Designing a minibinder for a Phytophthora GST domain

The target is a GST N-terminal domain-containing protein from Phytophthora, possibly just one domain of it, and the binder has 93 residues.

Target: MADTTSQQPKLYIYDFCPFSCRARVALGLKKVKYNVIFMAFNDVATPTSLVGTKAAPIFVPVGESPFTESWDVVSYVDKHYGDSPHH

Starting binder: PPELSVEELKARLREAADRIDDLARRYEEKYADYNPDSEDLKDEFYAGLAQLLRFNAERLLRIARNSNDREYLRQVAVAVMEAIAEYEKWLNQ

Structure prediction before any mutation:
């Protein structure tokens, strides 16, 4: 088992994207272990294959379909990780 | 319009890093009395943003120091300037 990244949630972002920071702060507050996957700035194919359009951030919970919209990612992270909402 | 040189782009990234450090200070000031028992998810985000901004400023300086790829530096400059505009917008709302 050399690669365990499929056992962690994934966050697809363009570097320096401010909307992606919303997801990263939320994940950090919940102390979630996750993989950040940087899409090249001109990469339209990757986000389109995941969510049907160019978008960031894209969150992929373990065993679940990818989804986007930064505040929706924050809400998901707040609800599904940690001991209780907001922490 | 003339293309920016690698050195001009590096200077732009250093300037952007300084602006982001200033934004981090401004977010810390605005949210200095944030109550961690608050149930407002958005306030929790903004209160935590300064540390990430400083991390990004540090990364910008590292990129400016270590890269001579003009197209990459140009793309970073565009992305960062767009991000700064969003952070300023959110700070003033």
């Amino acid at each position: 088992m050399a690669d365990t990244t499929s056992q962690q949630p994934k966050l697809y972002i363009y570097d320096f994207c401010p909307f992606s920071c919303r997801a990263r702060v939320a994940l950090g507050l919940k102390k979630v272990k996750y993989n950040v996957i940087f899409m090249a700035f001109n990469d339209v194919a990757t986000p389109t294959s995941l969510v049907g359009t160019k978008a960031a951030p894209i969150f992929v919970p373990v065993g679940e379909s990818p989804f986007t919209e930064s505040w929706d990612v924050v809400s998901y992270v707040d609800k599904h990780y940690g001991d209780s909402p907001h922490h | 319009p003339p293309e920016l040189s690698v050195e001009e782009l590096k200077a732009r990234l250093r300037e952007a890093a300084d602006r982001i450090d200033d934004l981090a200070r401004r977010y810390e000031e605005k949210y200095a009395d944030y109550n961690p028992d608050s149930e407002d998810l958005k306030d929790e985000f903004y209160a935590g943003l300064a540390q990430l901004l400083r991390f990004n400023a540090e990364r910008l300086l590292r990129i400016a120091r270590n890269s001579n790829d003009r197209e990459y530096l140009r793309q970073v400059a565009v992305a960062v300037m767009e991000a700064i505009a969003e952070y300023e917008k959110w700070l003033n709302q």

The site includes the target's helical residues Pro18, Phe19, Cys21, Arg22, Val25, Leu29, Trp71, Val74 and Asp78, along with Asp15, Phe16, Phe41 and His86 in loops. All structures and binding effects here are computed from modelled interfaces, not measured. Each trial makes replacements in the best binder so far, the incumbent, and is compared with it.

Problem: What do L49I and R59F do in the binder's second helix?

Solution: They are predicted to weaken binding greatly. Leu49 only grazes the target's Cys21, but Arg59 forms a salt bridge with its Asp15 and rests against its Phe16. Phenylalanine cannot pair charges, a plausible cost, though the variant has no reliable placement to inspect.

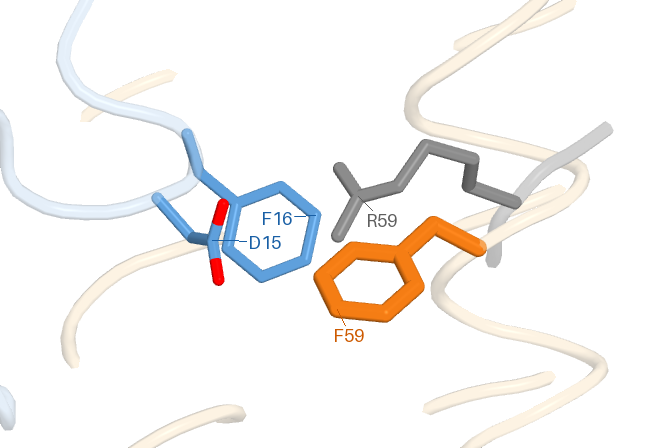
R59F near the target's Asp15 and Phe16, with the old side chain gray, the new one orange and target residues blue. In every panel, a dashed line is a polar contact in that particular model; some don't hold up in repeat predictions, and the text doesn't count them.

Problem: What if R59F comes with K42V and L52A, in the same helix?

Solution: Predicted binding again falls sharply, leaving the docking uncertain. Besides removing the bridge, this trial shortens Lys42 and Leu52, which meet the target's Trp71 and Cys21. R59F is the shared suspect, but it is never tested alone.

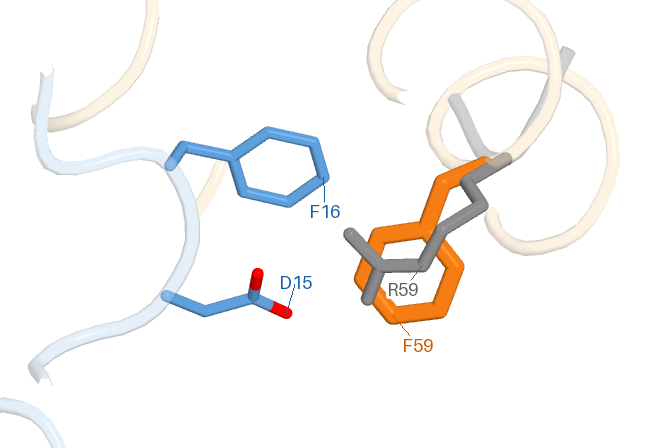
R59F by the target's Asp15 and Phe16, with the variant laid onto the earlier pose.

Problem: How does the binder fare with E44S in helix two, plus V76R and E86Y in helix three?

Solution: Much weaker binding is predicted, with no dependable pose. Glu44 originally touches the target's Leu29 and His86, and Glu86 its Pro18 and Phe19. Val76 lies against the target's Phe16 and Phe41, where a long, charged arginine may fit poorly.

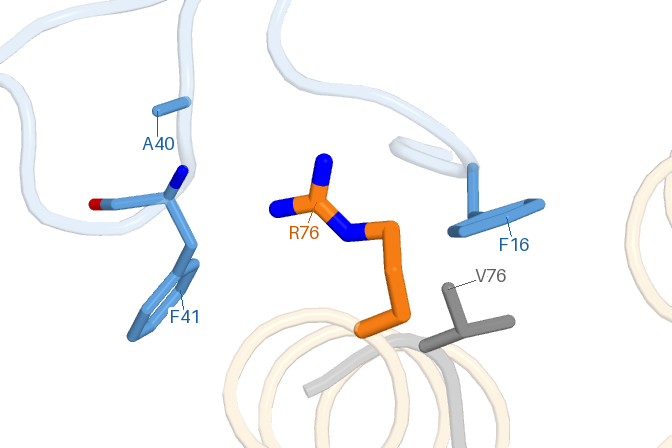
V76R with the target's Phe16, Ala40 and Phe41.

Problem: What comes of F45Y in helix two and A79V in helix three?

Solution: Predicted binding stays about level. Tyr45 keeps phenylalanine's contacts with the target's Val25 and Trp71, but trades Cys21 and Arg22 for Ala26, Leu29 and Val74. Val79 reaches the target's Phe16 as well as Phe41, and the binder's Tyr46 gains a hydrogen bond to the target's Arg22 and contact with Trp71. The rearrangement brings no net advantage.

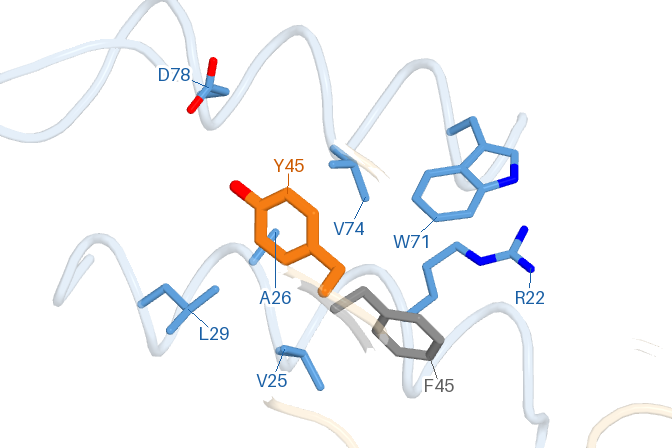
F45Y among the target's Arg22, Val25, Ala26, Leu29, Trp71 and Val74.

Problem: What about P36V in a loop, K42F in helix two and A79P in helix three?

Solution: This set is predicted to weaken binding severely. Position 36 stays off the interface, Phe42 still meets the target's Trp71, and Pro79 still meets its Phe41. However, the binder's Tyr72, Gln75 and Val76 all lose that phenylalanine. Proline lacks the backbone NH that helical hydrogen bonding needs, so it may distort this stretch.

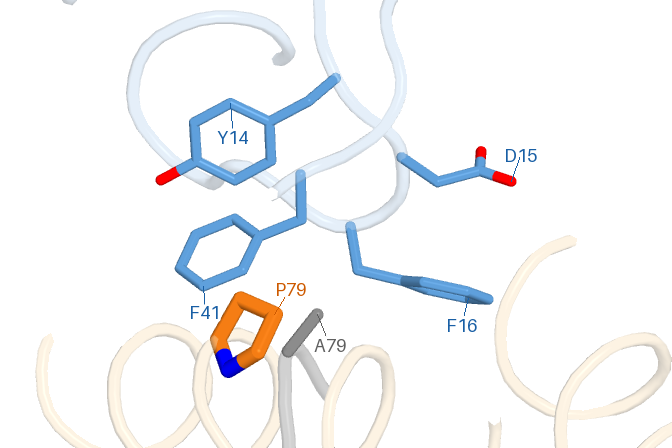
A79P near the target's Tyr14, Asp15, Phe16 and Phe41.

Problem: How do the loop replacements S38N and E39T combine with A83I in helix three?

Solution: The model predicts a steep loss of binding and cannot place the variant reliably. In the incumbent, Ser38 brushes the target's His86 and Glu39 makes a backbone hydrogen bond to it. Ala83 sits against the target's Pro18, where a branched isoleucine may lack room.

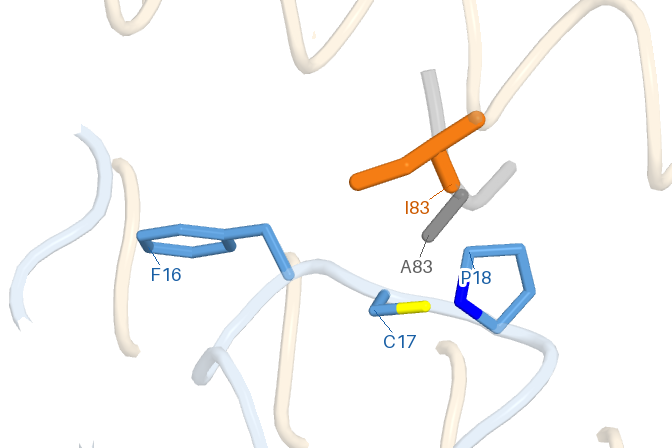
A83I beside the target's Phe16, Cys17 and Pro18.

Problem: What happens with Q75D, A83K and Y87I, all in helix three?

Solution: Binding is predicted to weaken drastically, again without a trustworthy pose. Gln75 originally meets the target's Phe41, while Ala83 and Tyr87 cover its Pro18. Bringing charges to these nonpolar surfaces and removing an aromatic ring could each contribute.

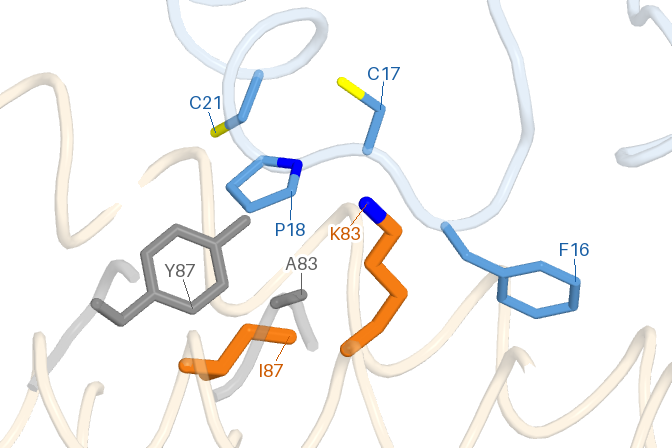
A83K and Y87I with the target's Phe16, Cys17, Pro18 and Cys21.

Problem: What follows from E39P in the loop, with K42R and L60I in helix two?

Solution: The trio is predicted to strengthen binding and becomes the incumbent. Pro39 gives up the hydrogen bond and only skims the target's His86 and His87. Arg42 and Ile60 keep their predecessors' contacts with the target's Trp71 and Phe16. Proline may stiffen the loop, and arginine's flat, charged tip suits an aromatic ring, but the contacts alone do not explain the gain.

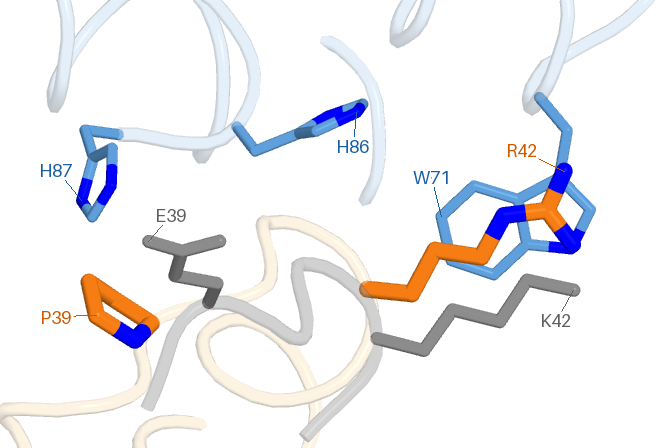
E39P and K42R near the target's Trp71, His86 and His87, with the old binder laid onto the new pose.

Problem: How do D40K in the loop and E44H in helix two affect this incumbent?

Solution: They are predicted to weaken binding substantially. Position 40 shifts its faint contact from the target's His86 to His87, and His44 retains the target's Leu29. Farther away, the binder's Arg42 loses Trp71, and its Arg59 and Ile63 lose Phe16. New contacts with the target's Cys21 and Arg24 suggest that helix two has shifted, at the expense of those aromatic partners.

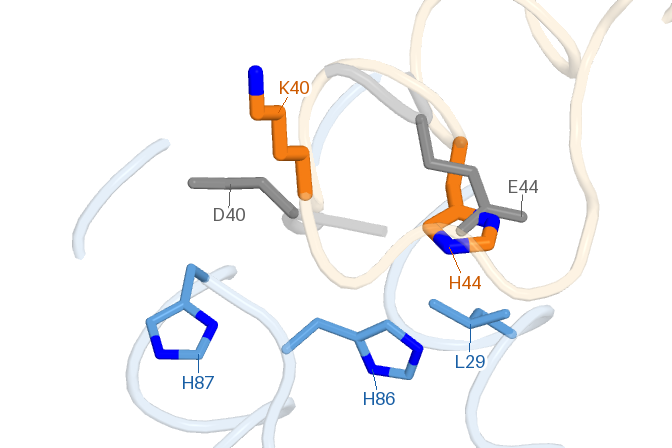
E44H and D40K with the target's Leu29, His86 and His87.

Problem: What do L41F and R42L in helix two do alongside Y72F in helix three?

Solution: Little changes in predicted binding. The binder's new Phe41 keeps the target's Val74 and Asp78 and exchanges His86 for Leu29. Leu42 lets go of the target's Trp71, and Phe72 loosens contact with the target's Phe41. Meanwhile the binder's Leu49 gains Val25 and its Phe45 loses Cys21. Gains and losses may cancel, and the incumbent stays.

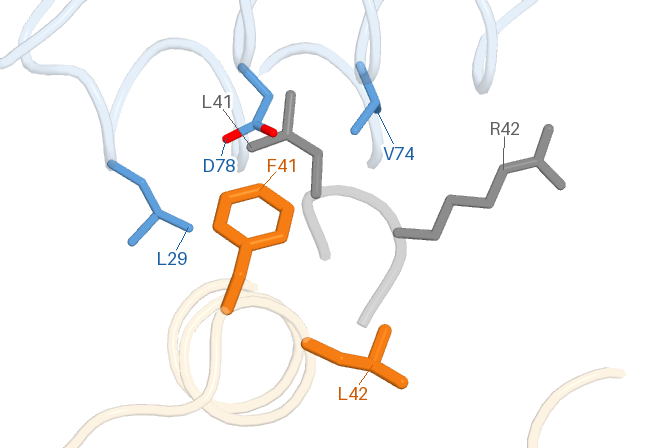
L41F and R42L with the target's Leu29, Val74 and Asp78, with the old binder laid onto the new pose.

Problem: Where do L52I and R59S, both in helix two, lead?

Solution: Far weaker binding is predicted, with the pose unresolved. Leu52 only brushes the target's Val25 in this incumbent, so suspicion falls more on Ser59. Serine has neither the charge to pair with the target's Asp15 nor arginine's length to lie along its Phe16.

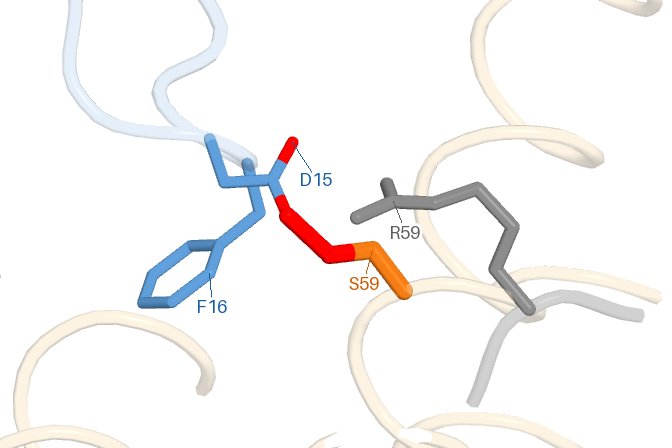
R59S near the target's Asp15 and Phe16.

Problem: What is the effect of E44R and N56E in helix two?

Solution: Together they are predicted to strengthen binding, and both are carried forward. Arg44 keeps contact with the target's Leu29, and the binder's Leu41 gains Ala26. Glu56 still meets the target's Phe16, although it brings a like charge close to Asp15. Arginine may suit the neighborhood of the target's Asp78, which Glu44 approached in the starting design, but no new salt bridge appears and neither replacement can claim the credit.

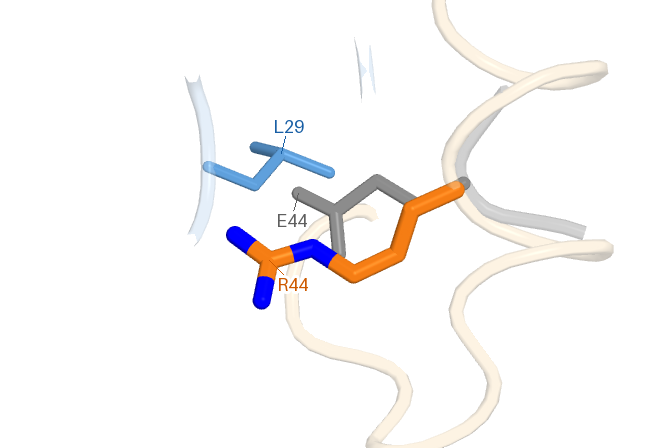
E44R beside the target's Leu29.

Problem: How does the loop replacement P36A fare with R59K in helix two?

Solution: The pair is predicted to weaken binding. Position 36 remains off the interface, and Lys59 preserves both the bridge to the target's Asp15 and contact with its Phe16. Yet the binder's Arg44 loses Leu29 and its Tyr46 loses Trp71. Either a looser loop or lysine's different geometry could be responsible.

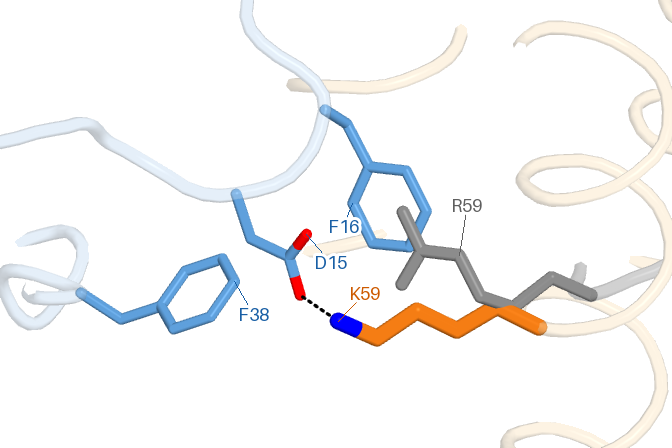
R59K with the target's Asp15, Phe16 and Phe38.

Problem: What does F45Y in helix two do when paired with E86Q in helix three?

Solution: Predicted binding is essentially unchanged. Tyr45 keeps the target's Cys21, Arg22, Val25 and Trp71, and Gln86 keeps its Pro18 and Phe19, suggesting that this contact needs no negative charge. The binder's Leu41 gains Leu29 and Lys30, and its Ala79 gains Phe16, without displacing the incumbent.

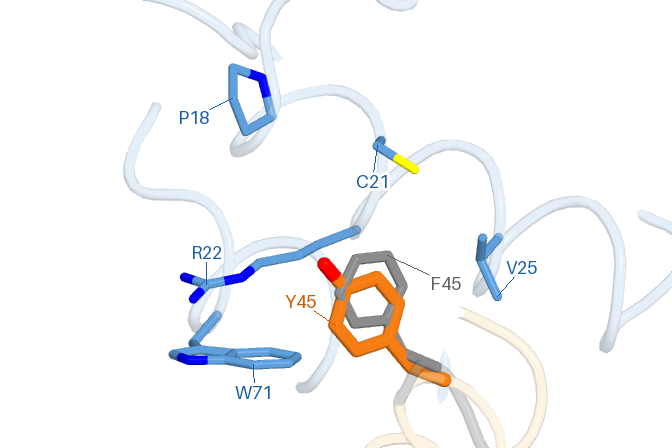
F45Y among the target's Pro18, Cys21, Arg22, Val25 and Trp71.

Problem: And F45Y with G48V and L61R, all in helix two?

Solution: The prediction shows no clear change in binding. Tyr45 holds phenylalanine's partners, while positions 48 and 61 make no lasting target contact before or after. The binder's Leu41 and Ala79 gain the same contacts as in the previous trial, and its Leu52 loses the target's Cys21.

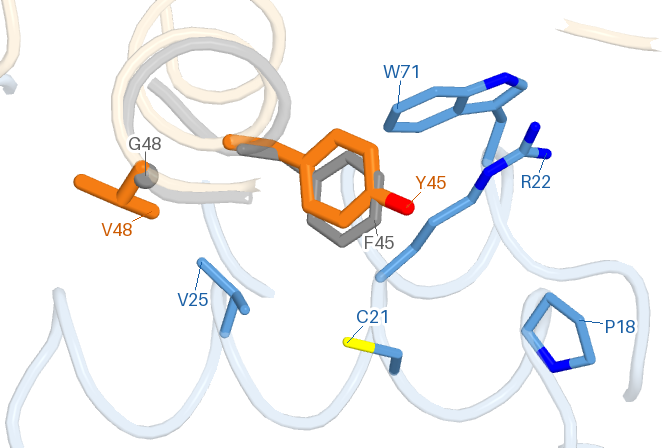
F45Y and G48V with the target's Pro18, Cys21, Arg22, Val25 and Trp71.

Problem: What if F45Y and E86Q are joined by the loop replacement S67V?

Solution: Binding is predicted to remain about the same. Position 67 stays clear of the target, Tyr45 and Gln86 keep their partners, and the binder's Leu41 again gains Leu29 and Lys30. Tyrosine's extra hydroxyl appears tolerated but brings no evident benefit.

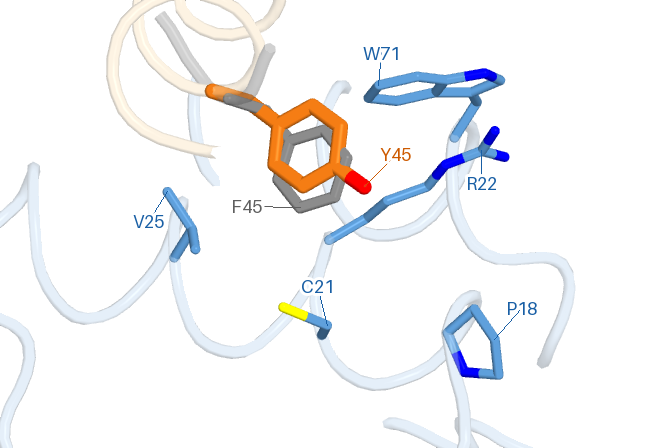
F45Y near the target's Pro18, Cys21, Arg22, Val25 and Trp71.

The overall best design carries E39P, K42R, E44R, N56E and L60I. It is predicted to bind much more strongly than the start, with a confidently modelled interface.

Final binder: PPELSVEELKARLREAADRIDDLARRYEEKYADYNPDSPDLRDRFYAGLAQLLRFEAERILRIARNSNDREYLRQVAVAVMEAIAEYEKWLNQ

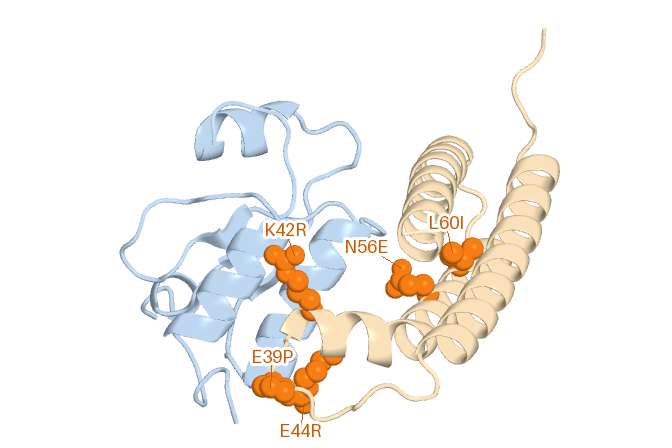
The final complex, with the target pale blue, the binder pale orange and side chains that differ from the start as orange spheres.

The predictions favor a largely nonpolar face spread over two helices. The target's Phe16 is covered by the binder's Glu56, Arg59, Ile60, Ile63, Val76 and Val80, and its Phe41 by Gln75, Val76 and Ala79. Around the target's Pro18, the favored arrangement is a small Ala83, aromatic Tyr87 and Trp90, and glutamate or glutamine at 86. Binder position 45 takes phenylalanine or tyrosine against the target's Val25 and Trp71, with a hydrophobic residue at 41 against Val74.

Arginine is favored at binder position 59, opposite the target's Asp15. Pro39, Arg42 and Arg44 also belong to the best design, though their individual contributions are unknown. The predictions argue against removing the positive charge at 59, putting charges at 75 or 76, enlarging 83, or placing proline at 79. Each warning is an inference from replacements made in groups.